# Design review: a nanobody against a HicA family toxin

The target is a type II toxin-antitoxin system HicA family toxin from Desulfosarcina.

Target sequence: MLSTKWFSPTVKPVRRCRSETLSSSNCPLRSSMSVKRRDLVRYMEQHDFYLLREGANHAIYTNGTKIIPVKRHRQFDRITANELCKQAGIKPKF

Starting nanobody (VHH), numbered sequentially along the chain: QVQLVESGGGLVQAGGSLRLSCAASGYTDSISPMGWYRQAPGKERELVAGIAVRNGNAYYADSVKGRFTISRDNAKNTVYLQMNSLKPEDTAVYYCAAYDRRRRRWAYWGQGTQVTVSS

Folding the sequences together gives this model.
Amino acid sequence: MLSTKWFSPTVKPVRRCRSETLSSSNCPLRSSMSVKRRDLVRYMEQHDFYLLREGANHAIYTNGTKIIPVKRHRQFDRITANELCKQAGIKPKF
Amino acid sequence: QVQLVESGGGLVQAGGSLRLSCAASGYTDSISPMGWYRQAPGKERELVAGIAVRNGNAYYADSVKGRFTISRDNAKNTVYLQMNSLKPEDTAVYYCAAYDRRRRRWAYWGQGTQVTVSS
Repeated sequence: MLSTKWFSPTVKPVRRCRSETLSSSNCPLRSSMSVKRRDLVRYMEQHDFYLLREGANHAIYTNGTKIIPVKRHRQFDRITANELCKQAGIKPKF
Repeated sequence: QVQLVESGGGLVQAGGSLRLSCAASGYTDSISPMGWYRQAPGKERELVAGIAVRNGNAYYADSVKGRFTISRDNAKNTVYLQMNSLKPEDTAVYYCAAYDRRRRRWAYWGQGTQVTVSS
């Protein structure tokens, strides 16, 4: 349980995330290294990508000029997701 | 609600040309792209060509590049596929299809039109 409570009477200390000297709920959330497939595909579709065809191991997306195979995993690590964005020519944001 | 009606199929000799038309009714602004799939006997359905409604950007399967041209008449909500230099391998049922961006799939399909290319 994280506490943000200050204690008076004279000083109200603030607890901070351990990545900066203190622990907080942000630190546990930062340990997530995965990107959900649906979020990656949604981002690609926001940039004019659409499903070209389904395969057993990949779904193939295109915007008319680029063709991007997306594995059928439920999740991707952030590095893989951002590399797919670069291949698609869109800003990596994961 | 979106209905797609194809026309223009038929029998043609190899080297010939056909123009397919697909009229859309009930069109909404979430539909993009529109395109053409084909299915030959014993084969999976494949996207042959697609056109983005907003910017006209076109996709072509490698097997038809340089021979087929997709175009759209925005005023009529009609998509055309000009098929030139036809080969017997192009023989298939051709389906007009529309991608629904809200549903994130090719959600609307015509009944199909037969294209037969004889040698």

Nothing here is measured: all structures and outcomes are computed predictions.

## 1. Val53→Thr

The first swap replaces Val53 in CDR2 of the starting nanobody, which cannot be placed reliably on the target. Binding-wise, the Val53→Thr candidate is predicted to be improved, and it becomes the running best. Thr53 makes no consistent target contact, so direct interactions do not explain the gain.

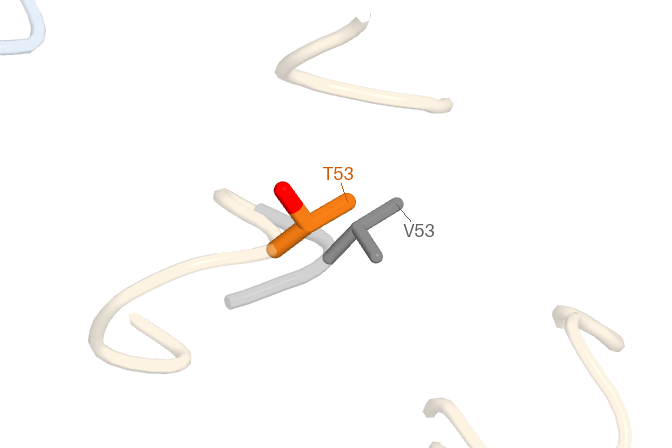
Val53→Thr, with the old side chain gray and the new one orange; target residues, blue in close-ups, are too distant to appear here. The close-ups each come from a single predicted structure, whose polar contacts are dashed; the text counts only contacts that most of the models share.

## 2. Tyr99→Glu

Tyr99 in CDR3 hydrogen-bonds to target Glu45 and lies against Glu45, Tyr50 and Leu51. After Tyr99→Glu, predicted affinity for the target is much lower. The candidate has no dependable placement, probably because it gives up the ring's packing surface and brings a negative charge toward target Glu45.

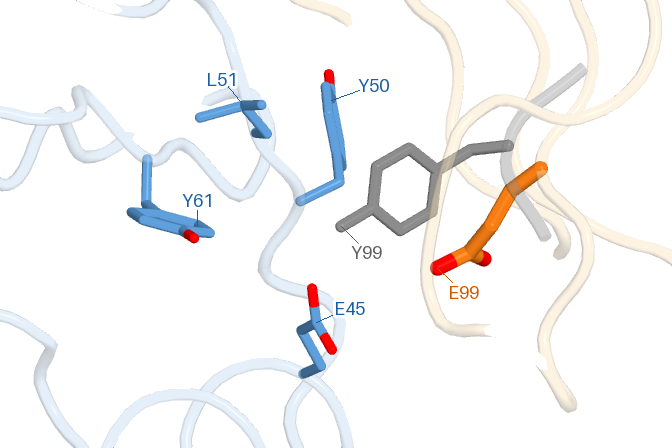
Tyr99→Glu overlaid on the earlier pose, with target Glu45, Tyr50, Leu51 and Tyr61.

## 3. Arg101→Ala

Arg101 in CDR3 only grazes target Glu45 and Asp48. In terms of predicted binding, Arg101→Ala is a step backward from the running best. The pose becomes uncertain. Such light contacts explain little, though a long, positive side chain may suit this acidic patch.

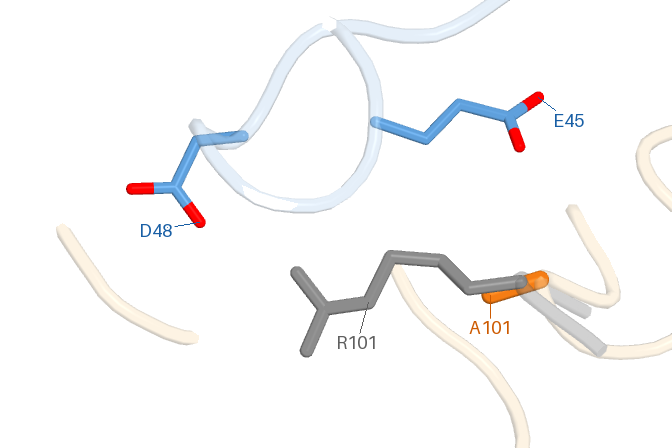
Arg101→Ala beside target Glu45 and Asp48.

## 4. Gly50→Arg

The binder's Gly50, in CDR2, just brushes the target's Tyr50. In the model, binding of the Gly50→Arg candidate is severely impaired. No convincing complex forms, which suggests too little room here for a large side chain.

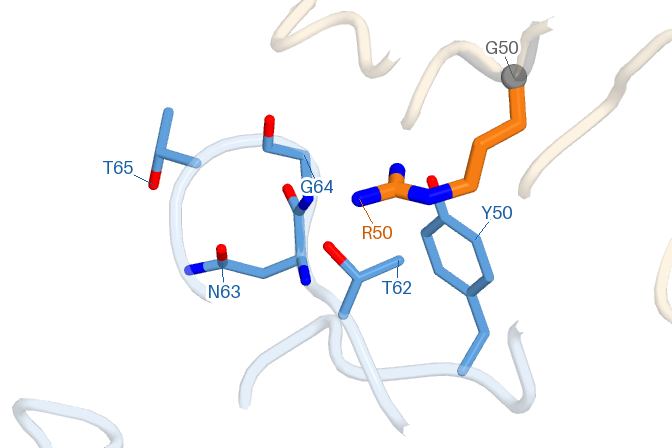
Gly50→Arg overlaid on the earlier pose, with target Tyr50 and Thr62 through Thr65.

## 5. Tyr99→Ile

This swap removes the CDR3 ring that meets target Glu45, Tyr50 and Leu51, along with its hydrogen bond to Glu45. After Tyr99→Ile, computed affinity is far lower. The binder's position is unresolved. Hydrophobic character alone seems insufficient, since isoleucine lacks tyrosine's reach, flat face and hydroxyl.

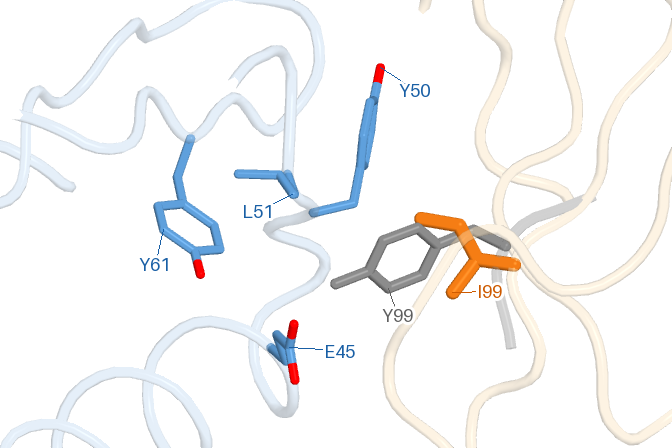
Tyr99→Ile overlaid on the earlier pose, with target Glu45, Tyr50, Leu51 and Tyr61.

## 6. Ala52→Thr + Arg54→His

In CDR2, Ala52 has no persistent target contact, while Arg54 forms a salt bridge with target Asp48. For predicted binding, the pair is an improvement over the running best, and both swaps carry forward.

Thr52 now lightly touches target Tyr50, and His54 rests against Asp48 and hydrogen-bonds to it. A compact ring may fit there better than a flexible arginine, but neither swap can be credited separately.

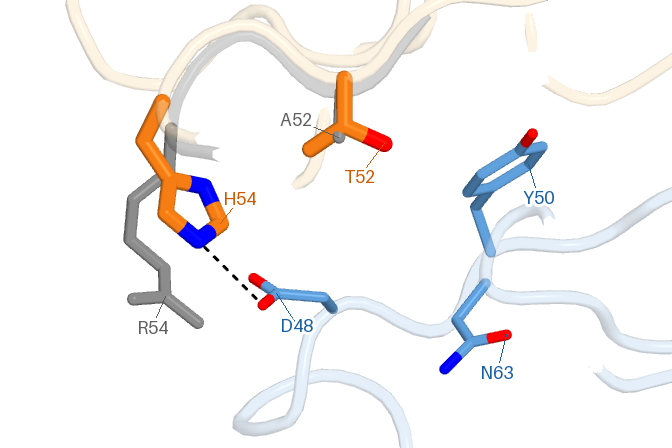
Ala52→Thr + Arg54→His near target Asp48, Tyr50 and Asn63.

## 7. Trp106→Met

Trp106 in CDR3 presses against target Tyr50 and hydrogen-bonds to the backbone of Leu51. Binding-wise, the Trp106→Met candidate is predicted to be greatly impaired. It cannot be positioned with confidence. The likely reason is that methionine offers neither the broad indole surface nor its hydrogen-bond donor.

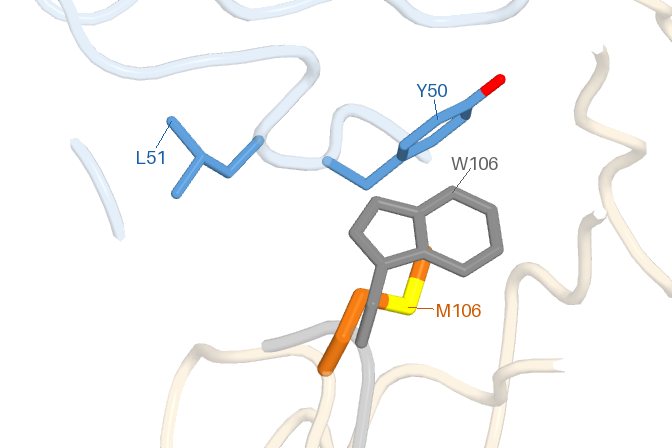
Trp106→Met beside target Tyr50 and Leu51.

## 8. Tyr59→Trp

Tyr59 in CDR2 sits against target Leu52. After Tyr59→Trp, expected affinity is much lower. No reliable pose emerges. Because the residue stays aromatic, the site may depend on tyrosine's particular size and shape.

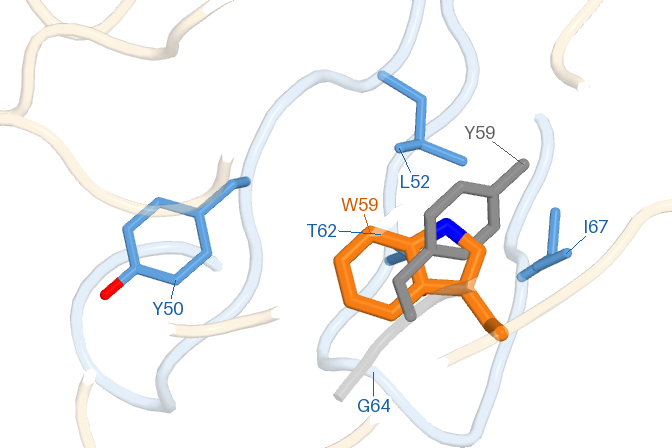
Tyr59→Trp with target Tyr50, Leu52, Thr62, Gly64 and Ile67.

## 9. Gly50→Pro

Proline replaces the CDR2 glycine that skims target Tyr50. In terms of modelled binding, Gly50→Pro is a step back from the running best. Pro50 makes fuller contact with that tyrosine, but binder Arg101 loses a hydrogen bond it now makes to the backbone of target Glu45. Filling this space may disturb the fit elsewhere.

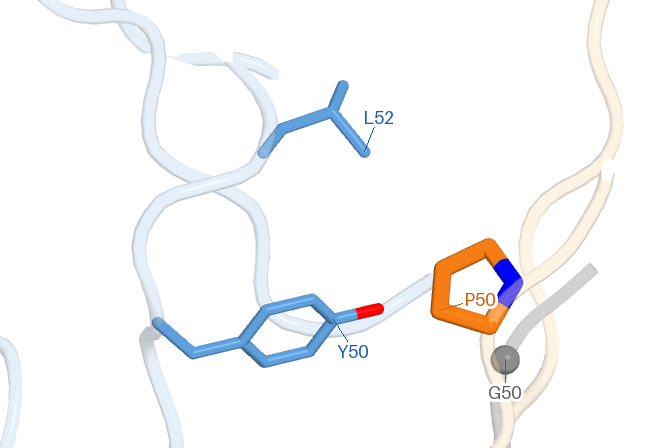
Gly50→Pro beside target Tyr50 and Leu52.

## 10. Arg101→Gln

In the running best, Arg101 of CDR3 hydrogen-bonds to the backbones of target Glu45 and Phe49 and lies along Asp48. Predicted binding of the Arg101→Gln candidate is impaired.

Gln101 only just reaches Glu45. Binder Tyr59 gains contact with target Thr62, but binder Tyr99 loses a hydrogen bond to the backbone of target Leu51. Glutamine probably lacks the length and charged tip needed to stand in for arginine.

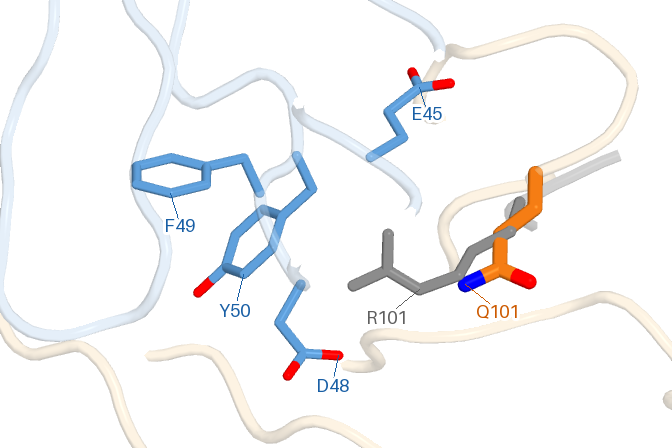
Arg101→Gln with target Glu45, Asp48, Phe49 and Tyr50.

## 11. Asn55→Ser + Tyr99→Leu

Asn55 in CDR2 grazes target Asp48, while Tyr99 in CDR3 contacts target Tyr50 and Leu51 and bonds to the latter's backbone. After both swaps, predicted affinity is far lower. The complex is poorly defined. Losing the tyrosine is the likelier cause, given the earlier swaps there, although Ser55 is not tested alone.

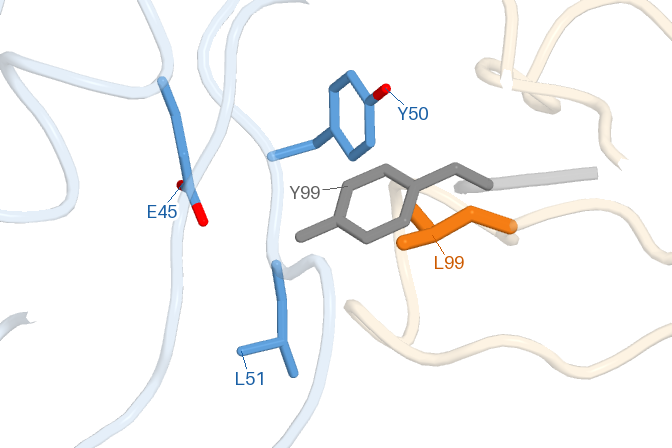
The Tyr99→Leu swap with target Glu45, Tyr50 and Leu51.

## 12. Pro33→Ala

Pro33 in CDR1 rests on target Tyr50. In terms of computed binding, Pro33→Ala improves on the running best and is kept.

Ala33 retains that contact, and the pose shifts. Binder Asn57 gains a hydrogen bond to the backbone of target Asn63, while binder Tyr59 and Tyr99 settle against target Thr62 and Glu45, respectively. In exchange, Tyr99 loses its bond to the target backbone at Leu51, and binder Arg101 loses those at Glu45 and Phe49. Removing the rigid proline ring may let the loops seat better overall.

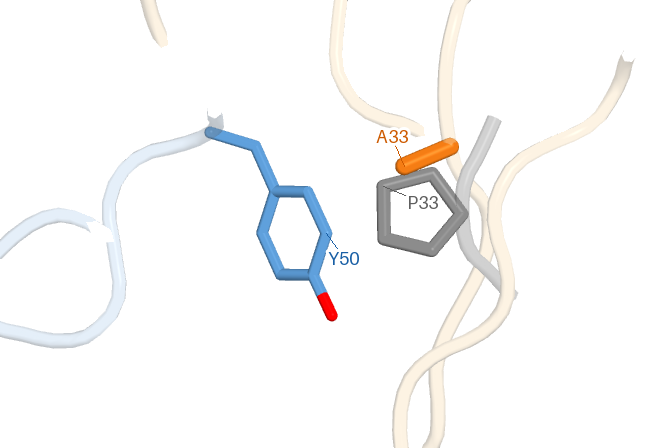
Pro33→Ala beside target Tyr50.

## 13. Gly50→Leu + Tyr59→Asn

In CDR2, Gly50 makes glancing contact with target Tyr50, and Tyr59 lies across target Leu52 and Thr62. Binding-wise, this candidate is expected to be severely impaired. It has no trustworthy pose. Crowding at binder position 50 and lost packing at 59 could each contribute.

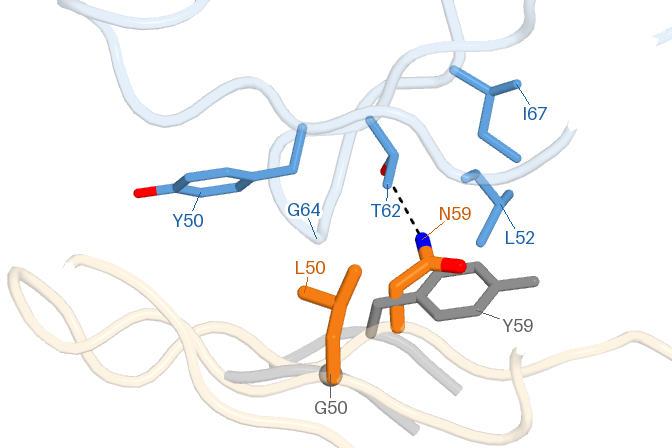
Gly50→Leu + Tyr59→Asn with target Tyr50, Leu52, Thr62, Gly64 and Ile67.

## 14. Asn57→Ile + Ala58→Val

Asn57 in CDR2 hydrogen-bonds to the backbone of target Asn63, and its neighbor Ala58 brushes target Gly64. After the two swaps, modelled affinity is lower.

Ile57 only skims the target loop from Asn63 to Thr65, and Val58 stays in light contact with Gly64. Isoleucine's side chain cannot hydrogen-bond, which may explain the loss, though the valine's share is unknown.

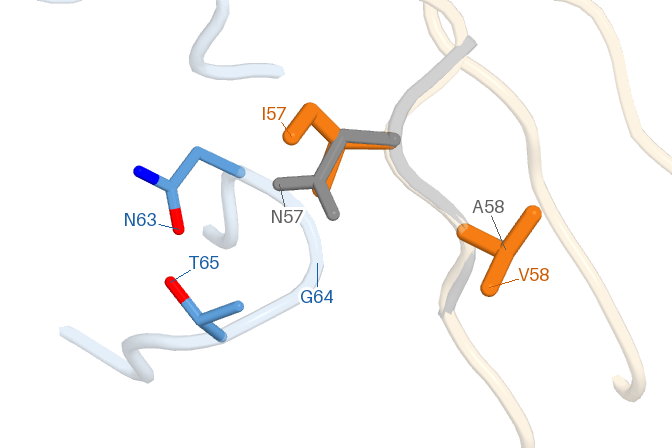
Asn57→Ile + Ala58→Val near target Asn63, Gly64 and Thr65.

## 15. Tyr59→Asp

Aspartate replaces the CDR2 ring that covers target Leu52 and Thr62. For predicted binding, Tyr59→Asp is a large step backward from the running best. The binder finds no clear placement. A short, charged side chain is presumably a poor partner for the target's nonpolar leucine.

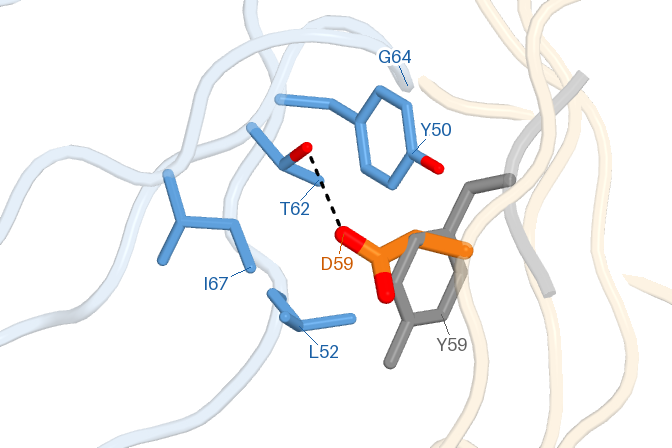
Tyr59→Asp with target Tyr50, Leu52, Thr62, Gly64 and Ile67.

## 16. Thr52→His + Asn57→Gln

In CDR2, Thr52 now nestles against target Asp48 and Tyr50, while Asn57 bonds to the backbone of target Asn63. The candidate's computed binding is greatly impaired.

His52 contacts and hydrogen-bonds to Asp48, but no longer meets Tyr50, and binder His54 loses its own bond to Asp48. Gln57 lies against target Gly64 and Thr65 without the backbone bond. Both larger residues appear to make new contacts at the expense of better ones, though their effects cannot be separated.

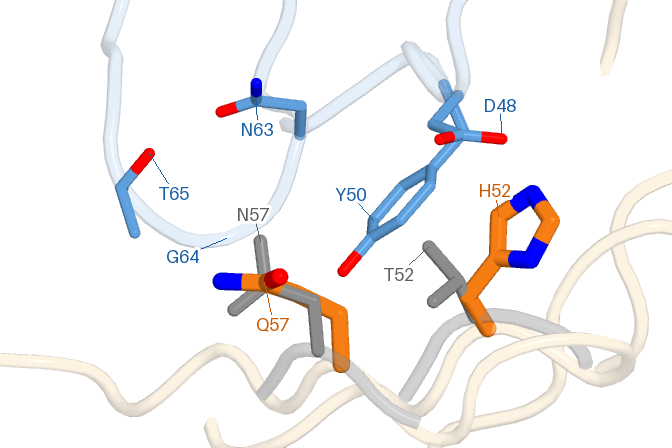
Thr52→His + Asn57→Gln with target Asp48, Tyr50 and Asn63 through Thr65.

## 17. Thr52→Ser + Arg101→Gly

Thr52 in CDR2 contacts target Asp48 and Tyr50, and Arg101 in CDR3 leans on target Glu45. After these swaps, predicted affinity is much lower.

Ser52 and Gly101 keep only faint contact with Asp48 and Glu45, respectively, and binder Asn57 loses its bond to target Asn63. Trimming both side chains probably leaves the interface too loosely packed.

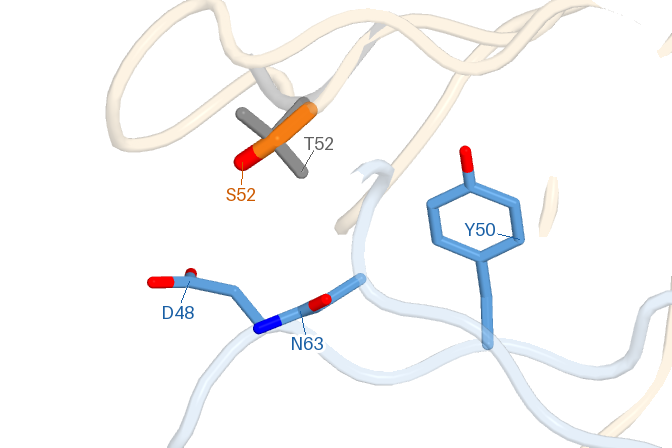
The Thr52→Ser swap with target Asp48, Tyr50 and Asn63.

## 18. Thr52→Lys

Lysine replaces the CDR2 threonine tucked against target Asp48 and Tyr50. In terms of expected binding, Thr52→Lys is a major step back from the running best. No well-defined complex results. Lysine could complement the aspartate's charge, but it is probably too long for this space.

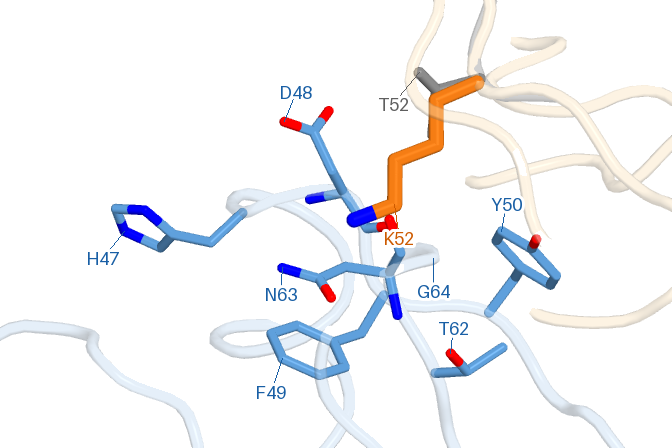
Thr52→Lys overlaid on the earlier pose, with target His47 through Tyr50 and Thr62 through Gly64.

## 19. Arg104→Gly

Arg104 in CDR3 lies against target Glu45 and close to the similarly charged target Arg42. Binding-wise, the Arg104→Gly candidate is predicted to be improved, and it becomes the running best. Gly104 hardly reaches Glu45. Relief of charge repulsion plausibly outweighs the lost packing, and added loop flexibility may also help.

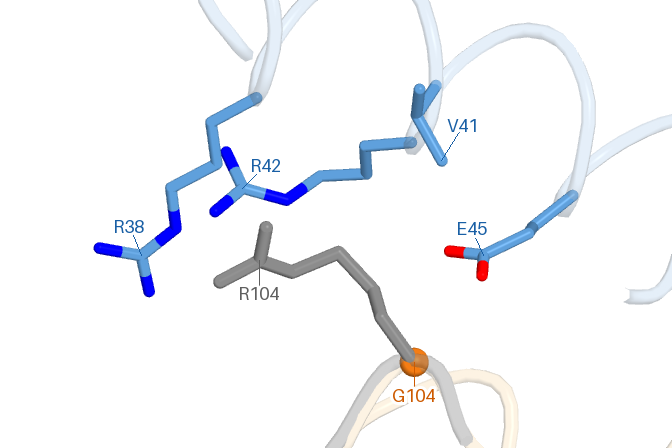
Arg104→Gly with target Arg38, Val41, Arg42 and Glu45.

## The resulting design

The overall best is candidate 19, which carries Pro33→Ala + Ala52→Thr + Val53→Thr + Arg54→His + Arg104→Gly. Its predicted binding is far better than that of the starting nanobody, although the modelled interface is only moderately confident.

Final sequence: QVQLVESGGGLVQAGGSLRLSCAASGYTDSISAMGWYRQAPGKERELVAGITTHNGNAYYADSVKGRFTISRDNAKNTVYLQMNSLKPEDTAVYYCAAYDRRRGRWAYWGQGTQVTVSS

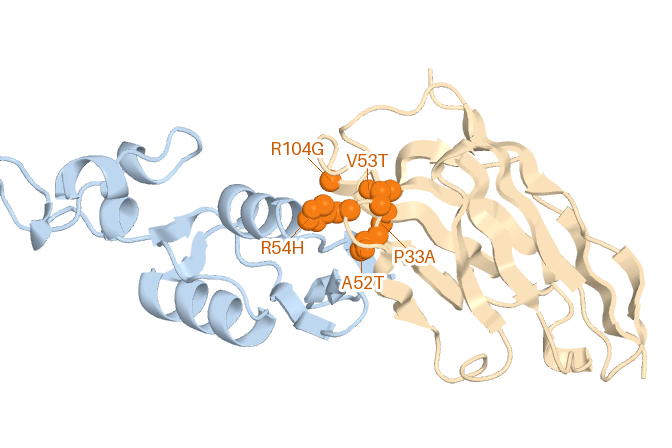
The whole final complex, with the target pale blue, the binder pale orange and side chains that differ from the start as orange spheres.

## What this target wants from a binder

The predictions favor aromatic packing along the target strand formed by Tyr50, Leu51 and Leu52. Binder Tyr99 covers Glu45, Tyr50 and Leu51 and hydrogen-bonds to Glu45. Binder Trp106 meets Tyr50 and bonds to the Leu51 backbone, while binder Tyr59 covers Leu52 and Thr62. Every candidate that replaces one of these rings fares far worse, even with tryptophan at 59. Framework Leu47 also contacts target Leu52, but is never varied.

Around target Tyr50, the model prefers compact binder residues: alanine at 33, glycine at 50 and threonine at 52. At the polar edges it favors His54 bonding to target Asp48, Asn57 bonding to the backbone of target Asn63, and Arg101 lying against target Glu45. The evidence for His54 and Asn57 comes only from paired swaps, and Thr53 helps without an evident contact.

The predictions argue against adding bulk at binder positions 50 and 52, shortening Arg101, or keeping a positive charge at 104, where glycine does better beside target Arg42.